Tuning a nanobody against an archaeal EAL domain-containing protein

The surface this nanobody covers is made of two helices, the strands beside them and the loops in between, with hydrophobic side chains scattered among charged ones. It belongs to an EAL domain-containing protein from a Candidatus Bathyarchaeota archaeon. Every structure and binding effect described here comes from computation, not from experiment.

The target sequence, which may be one domain of the protein: MAIDLFVNGKRDSILILYDILKIASVNPVSITRVTYGANLNHSSARRYLTHLQTRGLIESVDRAEGRYYMITSKGAEAARELERILRNVGTEKAVNPFVVSKR

The starting nanobody: QVQLQESGGGLVQAGGSLRLSCAASGSVSSKNNMGWYRQAPGKQREFVAISAPVGDFYAGSVKGRFTISRDNAKNTVYLQMNSLEPEDTAVYYCNVKNGFRNYWGQGTQVTVSA

Structure prediction before any mutation:
Amino acid sequence: MAIDLFVNGKRDSILILYDILKIASVNPVSITRVTYGANLNHSSARRYLTHLQTRGLIESVDRAEGRYYMITSKGAEAARELERILRNVGTEKAVNPFVVSKR
Amino acid sequence: QVQLQESGGGLVQAGGSLRLSCAASGSVSSKNNMGWYRQAPGKQREFVAISAPVGDFYAGSVKGRFTISRDNAKNTVYLQMNSLEPEDTAVYYCNVKNGFRNYWGQGTQVTVSA
Repeated sequence: MAIDLFVNGKRDSILILYDILKIASVNPVSITRVTYGANLNHSSARRYLTHLQTRGLIESVDRAEGRYYMITSKGAEAARELERILRNVGTEKAVNPFVVSKR
Repeated sequence: QVQLQESGGGLVQAGGSLRLSCAASGSVSSKNNMGWYRQAPGKQREFVAISAPVGDFYAGSVKGRFTISRDNAKNTVYLQMNSLEPEDTAVYYCNVKNGFRNYWGQGTQVTVSA
């Protein structure tokens, strides 16, 4: 049985956090890239990035053009654990619109 | 299935320079982030520098003194460390990121004497 992780057509917060971790695992990313890649407005992206940073799952690095974020080792581990759990419970398109989970 | 080998550490006097190298083998390409972290005794491992497709990034404490560079043909990343200070004393670890996987070398000791 697949579990629907959308509530009234909106992603659960844990799925949004997972999406941001995935984006930040590829390259250091600006908040603009996070808004586009995770389909968030700026204030929501800032809140999620602050939360992830406070928990040590991402870290910021700065350049002259602004602040970038990259996944930490702790964040990568958390994302792998979440991905494993979601795969085992049989979700459809719930975690990442570009990735289909299967067992 | 990424293997990393650091070299170039050693003992140097304050103000001196060292160049670290890290050769990567296995599933590594120019699209992977490669970089350096360090860990001093009794402290948590901390970010030093990273070479990513979008550019190079540095910890504030090393900006202007350390330079990361990369030879993609050899899958090798370098860290040029100038104006070394005793506070730079640590084991330096090479890191490669591929998705949610982090690969670490065994580390190379850098010791900066006053």

Residues are numbered sequentially along each chain, not by an antibody scheme. At the start, the nanobody's CDR3 loop lies against the target's helices, while CDR2 meets the Asn27–Pro28 loop and the strands. CDR1 and the framework also make contact. Each mutant is compared with the parent sequence, meaning the best design so far.

What does Phe100→His do in the nanobody's CDR3? The phenylalanine nestles among target residues Tyr18, Lys22, Ser25, Ile71, Ala76, Ala79, Arg80 and Glu83, and its backbone hydrogen-bonds to Arg80. The result is a large predicted loss, and the mutant cannot be placed reliably on the target. Histidine's smaller, more polar ring probably suits this site poorly, since alanines, isoleucine and the carbon stems of charged residues offer a greasy surface.

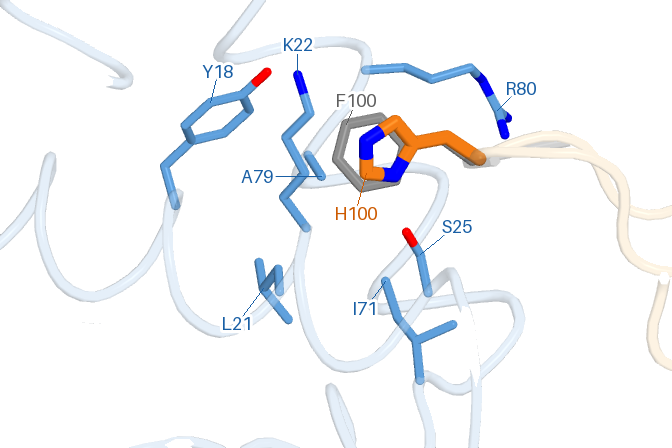
Phe100→His laid onto the parent's pose, with the old side chain gray, the new one orange and target residues, including Lys22, Ile71 and Arg80, blue. Dashes in these pictures mark polar contacts in a single prediction; only those that persist from model to model count as bonds in the text.

How about Gly55→Arg in CDR2 together with Phe100→Gly? Gly55 only grazes target Arg63, while Phe100 sits against both helices. This pair brings a large predicted loss and leaves no trustworthy binding geometry. Glycine would leave the phenylalanine's site empty, a plausible cause, though the new arginine may contribute.

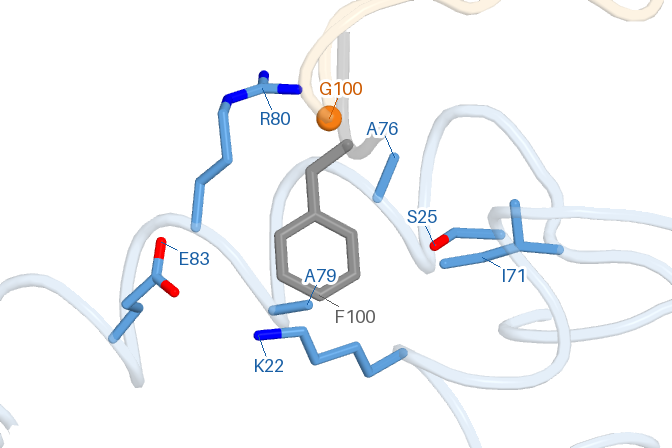
Phe100→Gly laid onto the parent's pose, with target Lys22, Ile71, Ala79 and Arg80.

Does Asp56→Ser in CDR2 make a difference? The aspartate makes only glancing contact with target Arg63. Predicted binding is essentially unchanged, so the parent sequence stays. Serine brushes Arg63 just as lightly, which suggests that the negative charge contributes little.

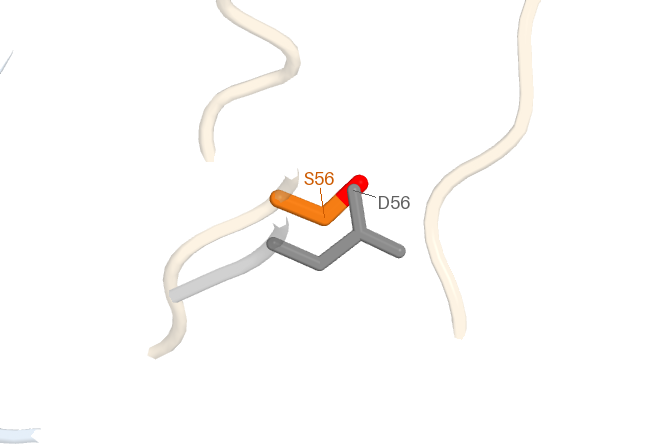
Asp56→Ser, with no target residue near enough to draw.

What happens with Phe100→Tyr, which adds a hydroxyl to the ring lying between the target's helices? The answer is a predicted loss. Tyrosine keeps the backbone hydrogen bond and still meets target Lys22, Ser25, Ala79 and Arg80, but it loses Tyr18, Ile71, Ala76 and Glu83. The polar hydroxyl may be hard to accommodate and shift the ring.

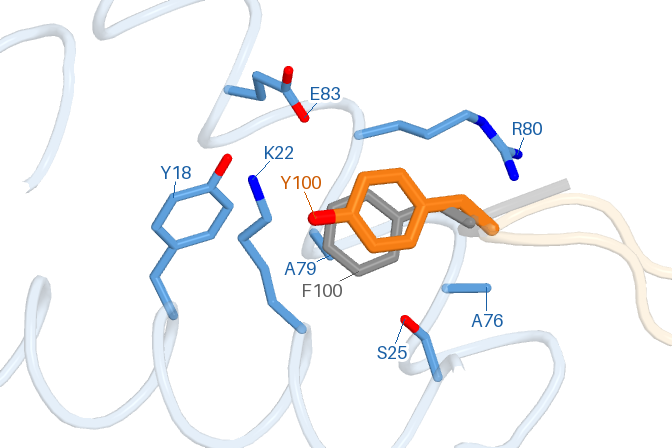
Phe100→Tyr among target Tyr18, Lys22, Ser25, Ala79 and Arg80.

And Phe100→Arg, which puts a long, positive side chain where the ring touches target Lys22, Arg80 and Glu83? Here the predicted loss is large, with no dependable placement of the nanobody. Burying a charge is likely costly, and the target's own lysine and arginine could add repulsion.

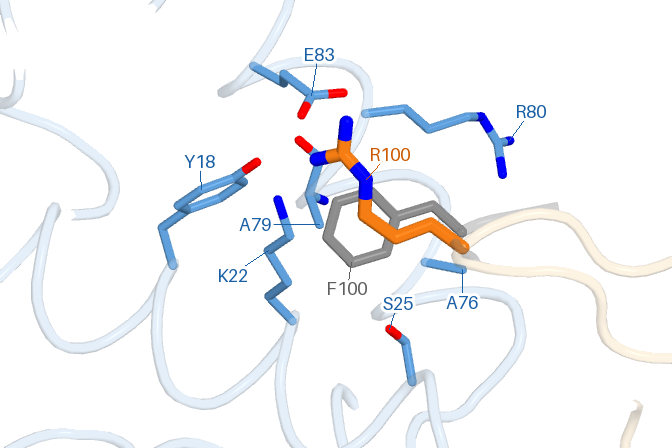
Phe100→Arg laid onto the parent's pose, near target Lys22, Arg80 and Glu83.

What comes of pairing Phe57→Trp in CDR2 with Arg101→Lys in CDR3? Phe57 rests against target Pro28, Val61, Arg63 and Tyr68, whereas Arg101 just skims Arg80. The mutant shows a predicted loss. Tryptophan retains Pro28 and Arg63 but gives up Val61 and Tyr68, and lysine skims Arg80 as before. A poor fit of the bigger ring seems the likelier cause, although neither mutation is tested alone.

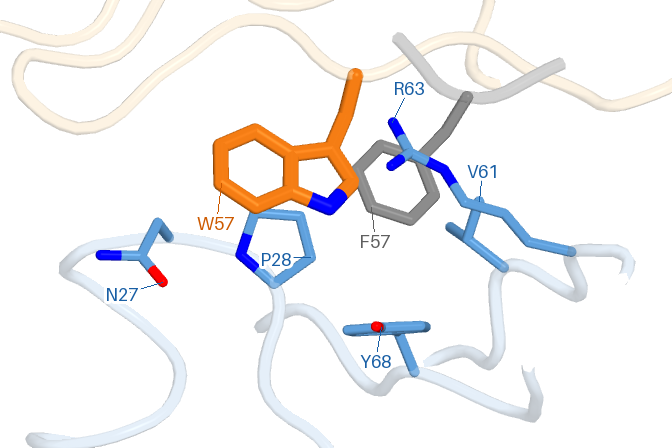
Phe57→Trp beside target Pro28, Val61, Arg63 and Tyr68.

How does the nanobody take Asp56→Gln in CDR2 with Lys97→Trp in CDR3? The old residues lightly touch target Arg63 and Ile71, respectively. A large predicted loss follows, and no convincing complex emerges. Bulky tryptophan might crowd the interface or distort CDR3, but its effect cannot be separated from glutamine's.

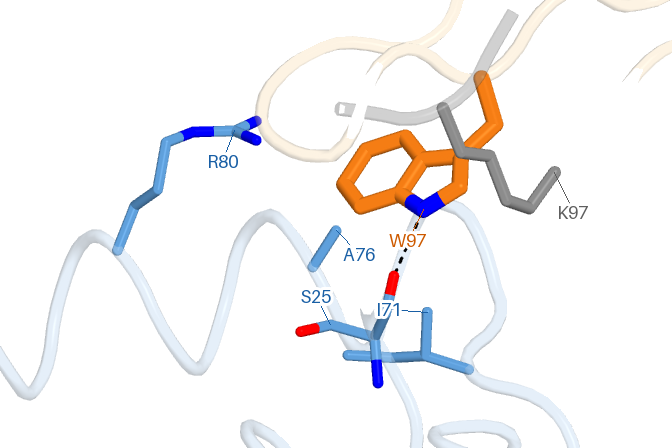
Lys97→Trp with target Ser25, Ile71, Ala76 and Arg80.

What about Asn32→Ser in CDR1, where the asparagine has no lasting contact with the target? This gives a predicted gain, and the mutant becomes the parent sequence. Serine makes no lasting contact either, but over in CDR3, Asn102 acquires a hydrogen bond to target Ser73. The effect may be indirect, with the smaller residue letting the loops settle differently.

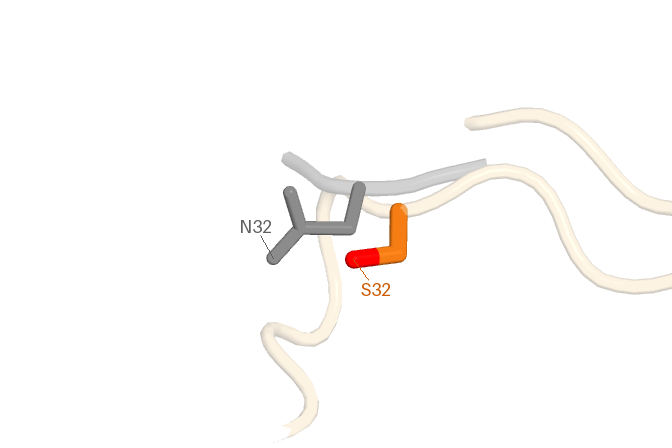
Asn32→Ser, with no target residue close enough to show.

Where do Ser29→Thr in CDR1 and Asn102→Ser in CDR3 lead? Ser29 has no steady partner on the target, while Asn102 touches and hydrogen-bonds to target Ser73. Together they yield a predicted gain, and both are carried forward. Ser102 keeps the same interactions, and Thr29 still has no partner. Elsewhere, the nanobody's Lys97 now lies against target Ile71 and Thr72, and its Arg101 against Arg80. The shorter serine may draw CDR3 closer, though either mutation could be responsible.

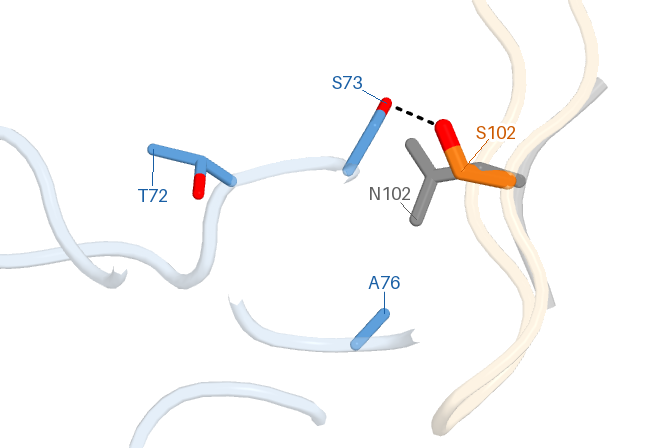
Asn102→Ser next to target Thr72, Ser73 and Ala76.

What is the effect of Pro53→Ser in CDR2, where proline leans on target Asn27? It is a predicted gain, and Ser53 joins the parent sequence. The serine hydrogen-bonds to Asn27 through both its backbone and its side chain. Proline has neither a backbone NH nor a hydroxyl, so serine is probably a better match for the target's polar amide.

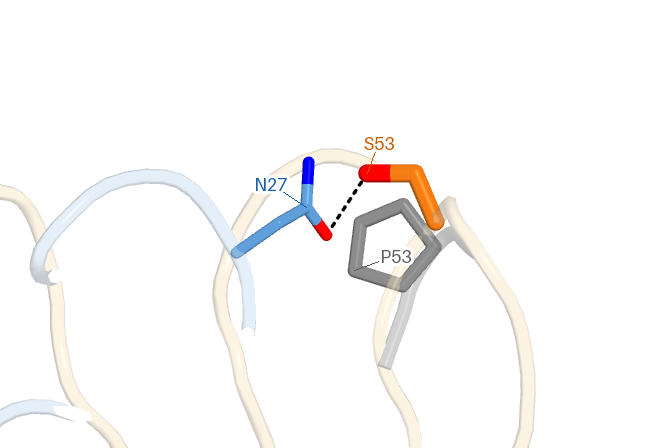
Pro53→Ser beside target Asn27.

Does reversing a charge with Arg101→Glu matter? The nanobody's arginine lies against target Arg80, putting like charges close together. The prediction stays about level, and Arg101 is retained. Glutamate does form a salt bridge with Arg80, but the cost of shedding water and the lost packing may offset that attraction.

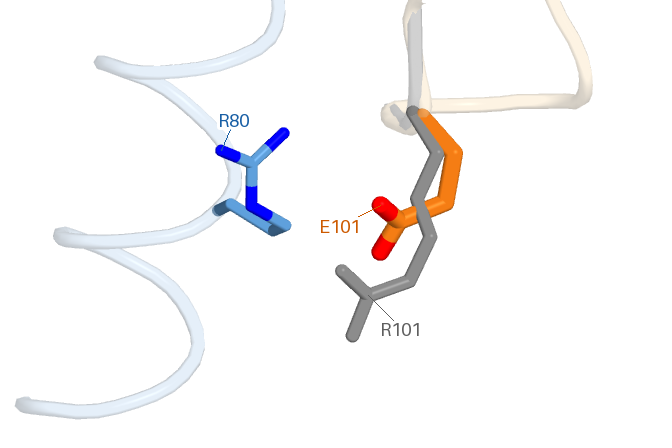
Arg101→Glu beside target Arg80.

What if Ala52→Arg in CDR2 comes with Gly99→Ala in CDR3? Ala52 sits against target Pro28, and Gly99 hardly reaches Ser25. The outcome is a large predicted loss, with the nanobody's position left uncertain. Arginine may not fit the alanine's space, or CDR3 may need glycine's flexibility, and this mutant cannot tell the two apart.

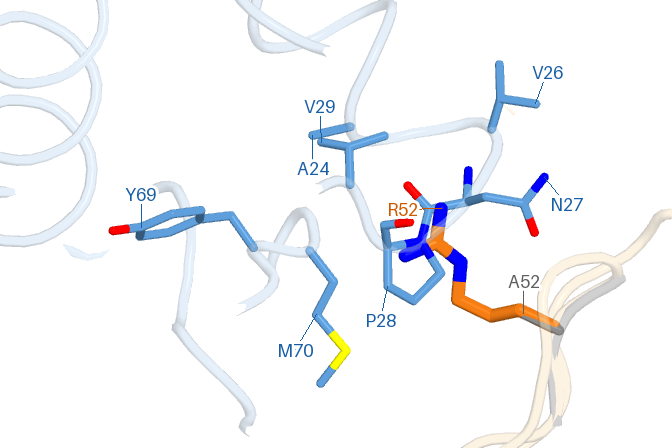
Ala52→Arg laid onto the parent's pose, near target Val26, Asn27, Pro28 and Met70.

How does Phe100→Leu fare, exchanging the ring that reaches from target Tyr18 to Glu83 for a branched hydrocarbon? Predicted binding is about the same, and the parent sequence keeps phenylalanine. Leucine touches only target Lys22, Ala79 and Arg80, with the backbone hydrogen bond intact. Tyrosine also shed contacts and did worse, so nonpolar character appears to matter more here than an aromatic ring.

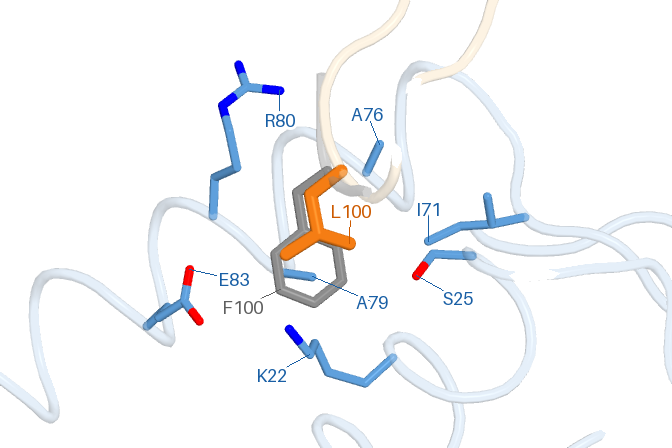
Phe100→Leu among target Lys22, Ile71, Ala79 and Arg80.

What does a negative charge do there, with Phe100→Asp? The ring's target neighbors include positive Lys22 and Arg80 as well as Ile71 and Ala79. The mutant suffers a large predicted loss and has no reliable bound arrangement. As with arginine, a charge probably fits badly in this hydrophobic site, even with opposite charges nearby.

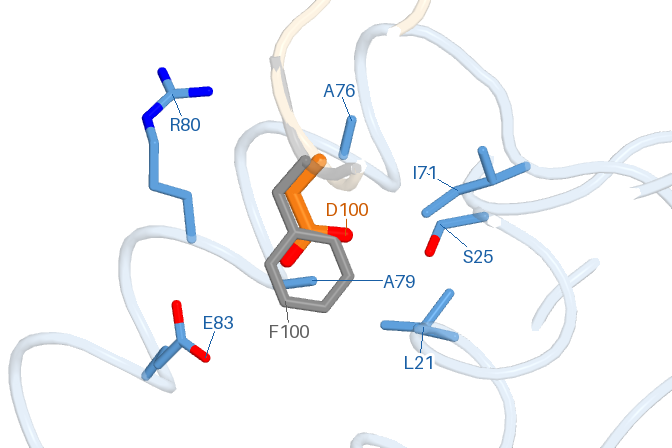
Phe100→Asp laid onto the parent's pose, with target Ile71, Ala79, Arg80 and Glu83.

How do Lys97→Thr and Arg101→Tyr work together in CDR3? Lys97 contacts target Ile71 and Thr72, and Arg101 contacts Arg80. They produce a predicted loss. Tyrosine still meets Arg80, without the like charge, but threonine has no steady target contact, and framework Trp104 no longer rests against target Ser73. Losing lysine's reach is a reasonable explanation, though the tyrosine could share the blame.

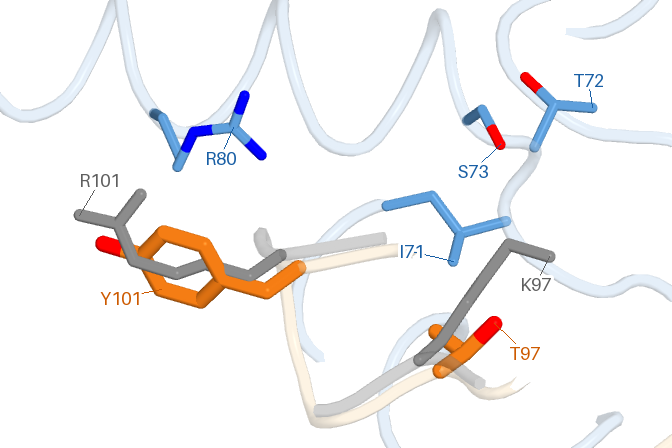
Arg101→Tyr and Lys97→Thr with target Ile71, Thr72, Ser73 and Arg80.

What does Phe100→His do in the present parent sequence, where phenylalanine has the same neighbors in the target's helices as at the start? Once again there is a large predicted loss and no credible placement. The gains elsewhere apparently cannot make up for a polar ring at this position.

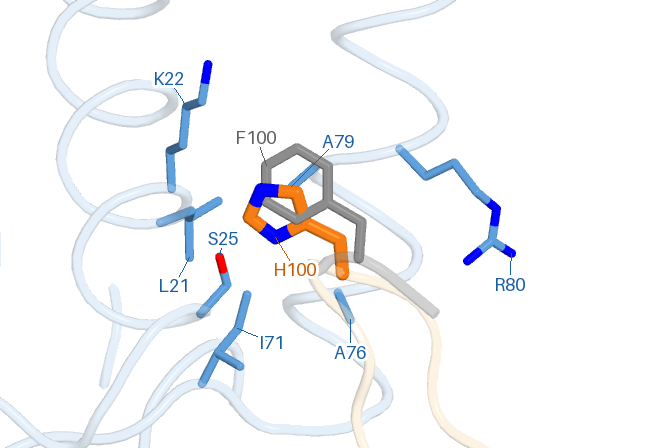
Phe100→His laid onto the updated parent's pose, near target Lys22, Ile71, Ala79 and Arg80.

The best design overall carries Ser29→Thr, Asn32→Ser, Pro53→Ser and Asn102→Ser. It shows a large predicted gain over the start, and its interface is modelled with moderate confidence.

Its sequence: QVQLQESGGGLVQAGGSLRLSCAASGSVTSKSNMGWYRQAPGKQREFVAISASVGDFYAGSVKGRFTISRDNAKNTVYLQMNSLEPEDTAVYYCNVKNGFRSYWGQGTQVTVSA

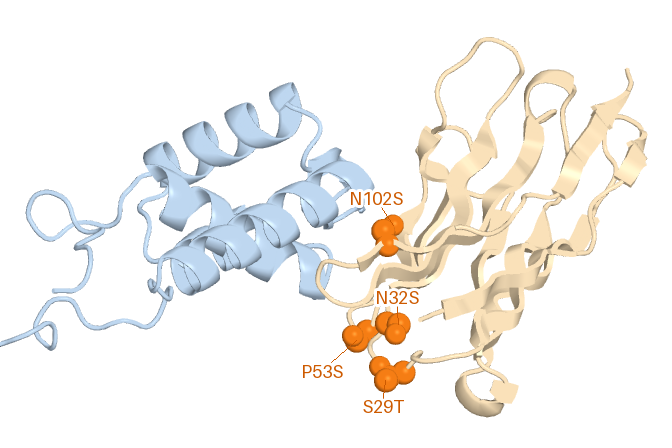
The whole final complex, with the target pale blue, the nanobody pale orange and the side chains that differ from the start as orange spheres.

Above all, the predictions favor a sizeable nonpolar side chain at nanobody position 100, between the target's helices. Phenylalanine and leucine serve about equally, tyrosine less well, and histidine or a charged residue very poorly. In a second patch, the nanobody's Phe47, Ile50, Ala52 and Phe57 cover target Pro28, Val61, Tyr68 and Met70. Enlarging position 52 or 57 looks risky, although that evidence comes from double mutants.

Around these patches, the predictions favor small hydrogen-bonding residues: Ser53 facing target Asn27 and, less certainly, Ser102 facing target Ser73. The best design also keeps hydrogen bonds from Asn33 and Tyr37 to target Val26 and Glu59, along with Lys97's long reach to target Ile71 and Thr72. Serine at nanobody position 32 seems to help indirectly, whereas removing the charge at 56 or reversing it at 101 makes little difference to predicted binding.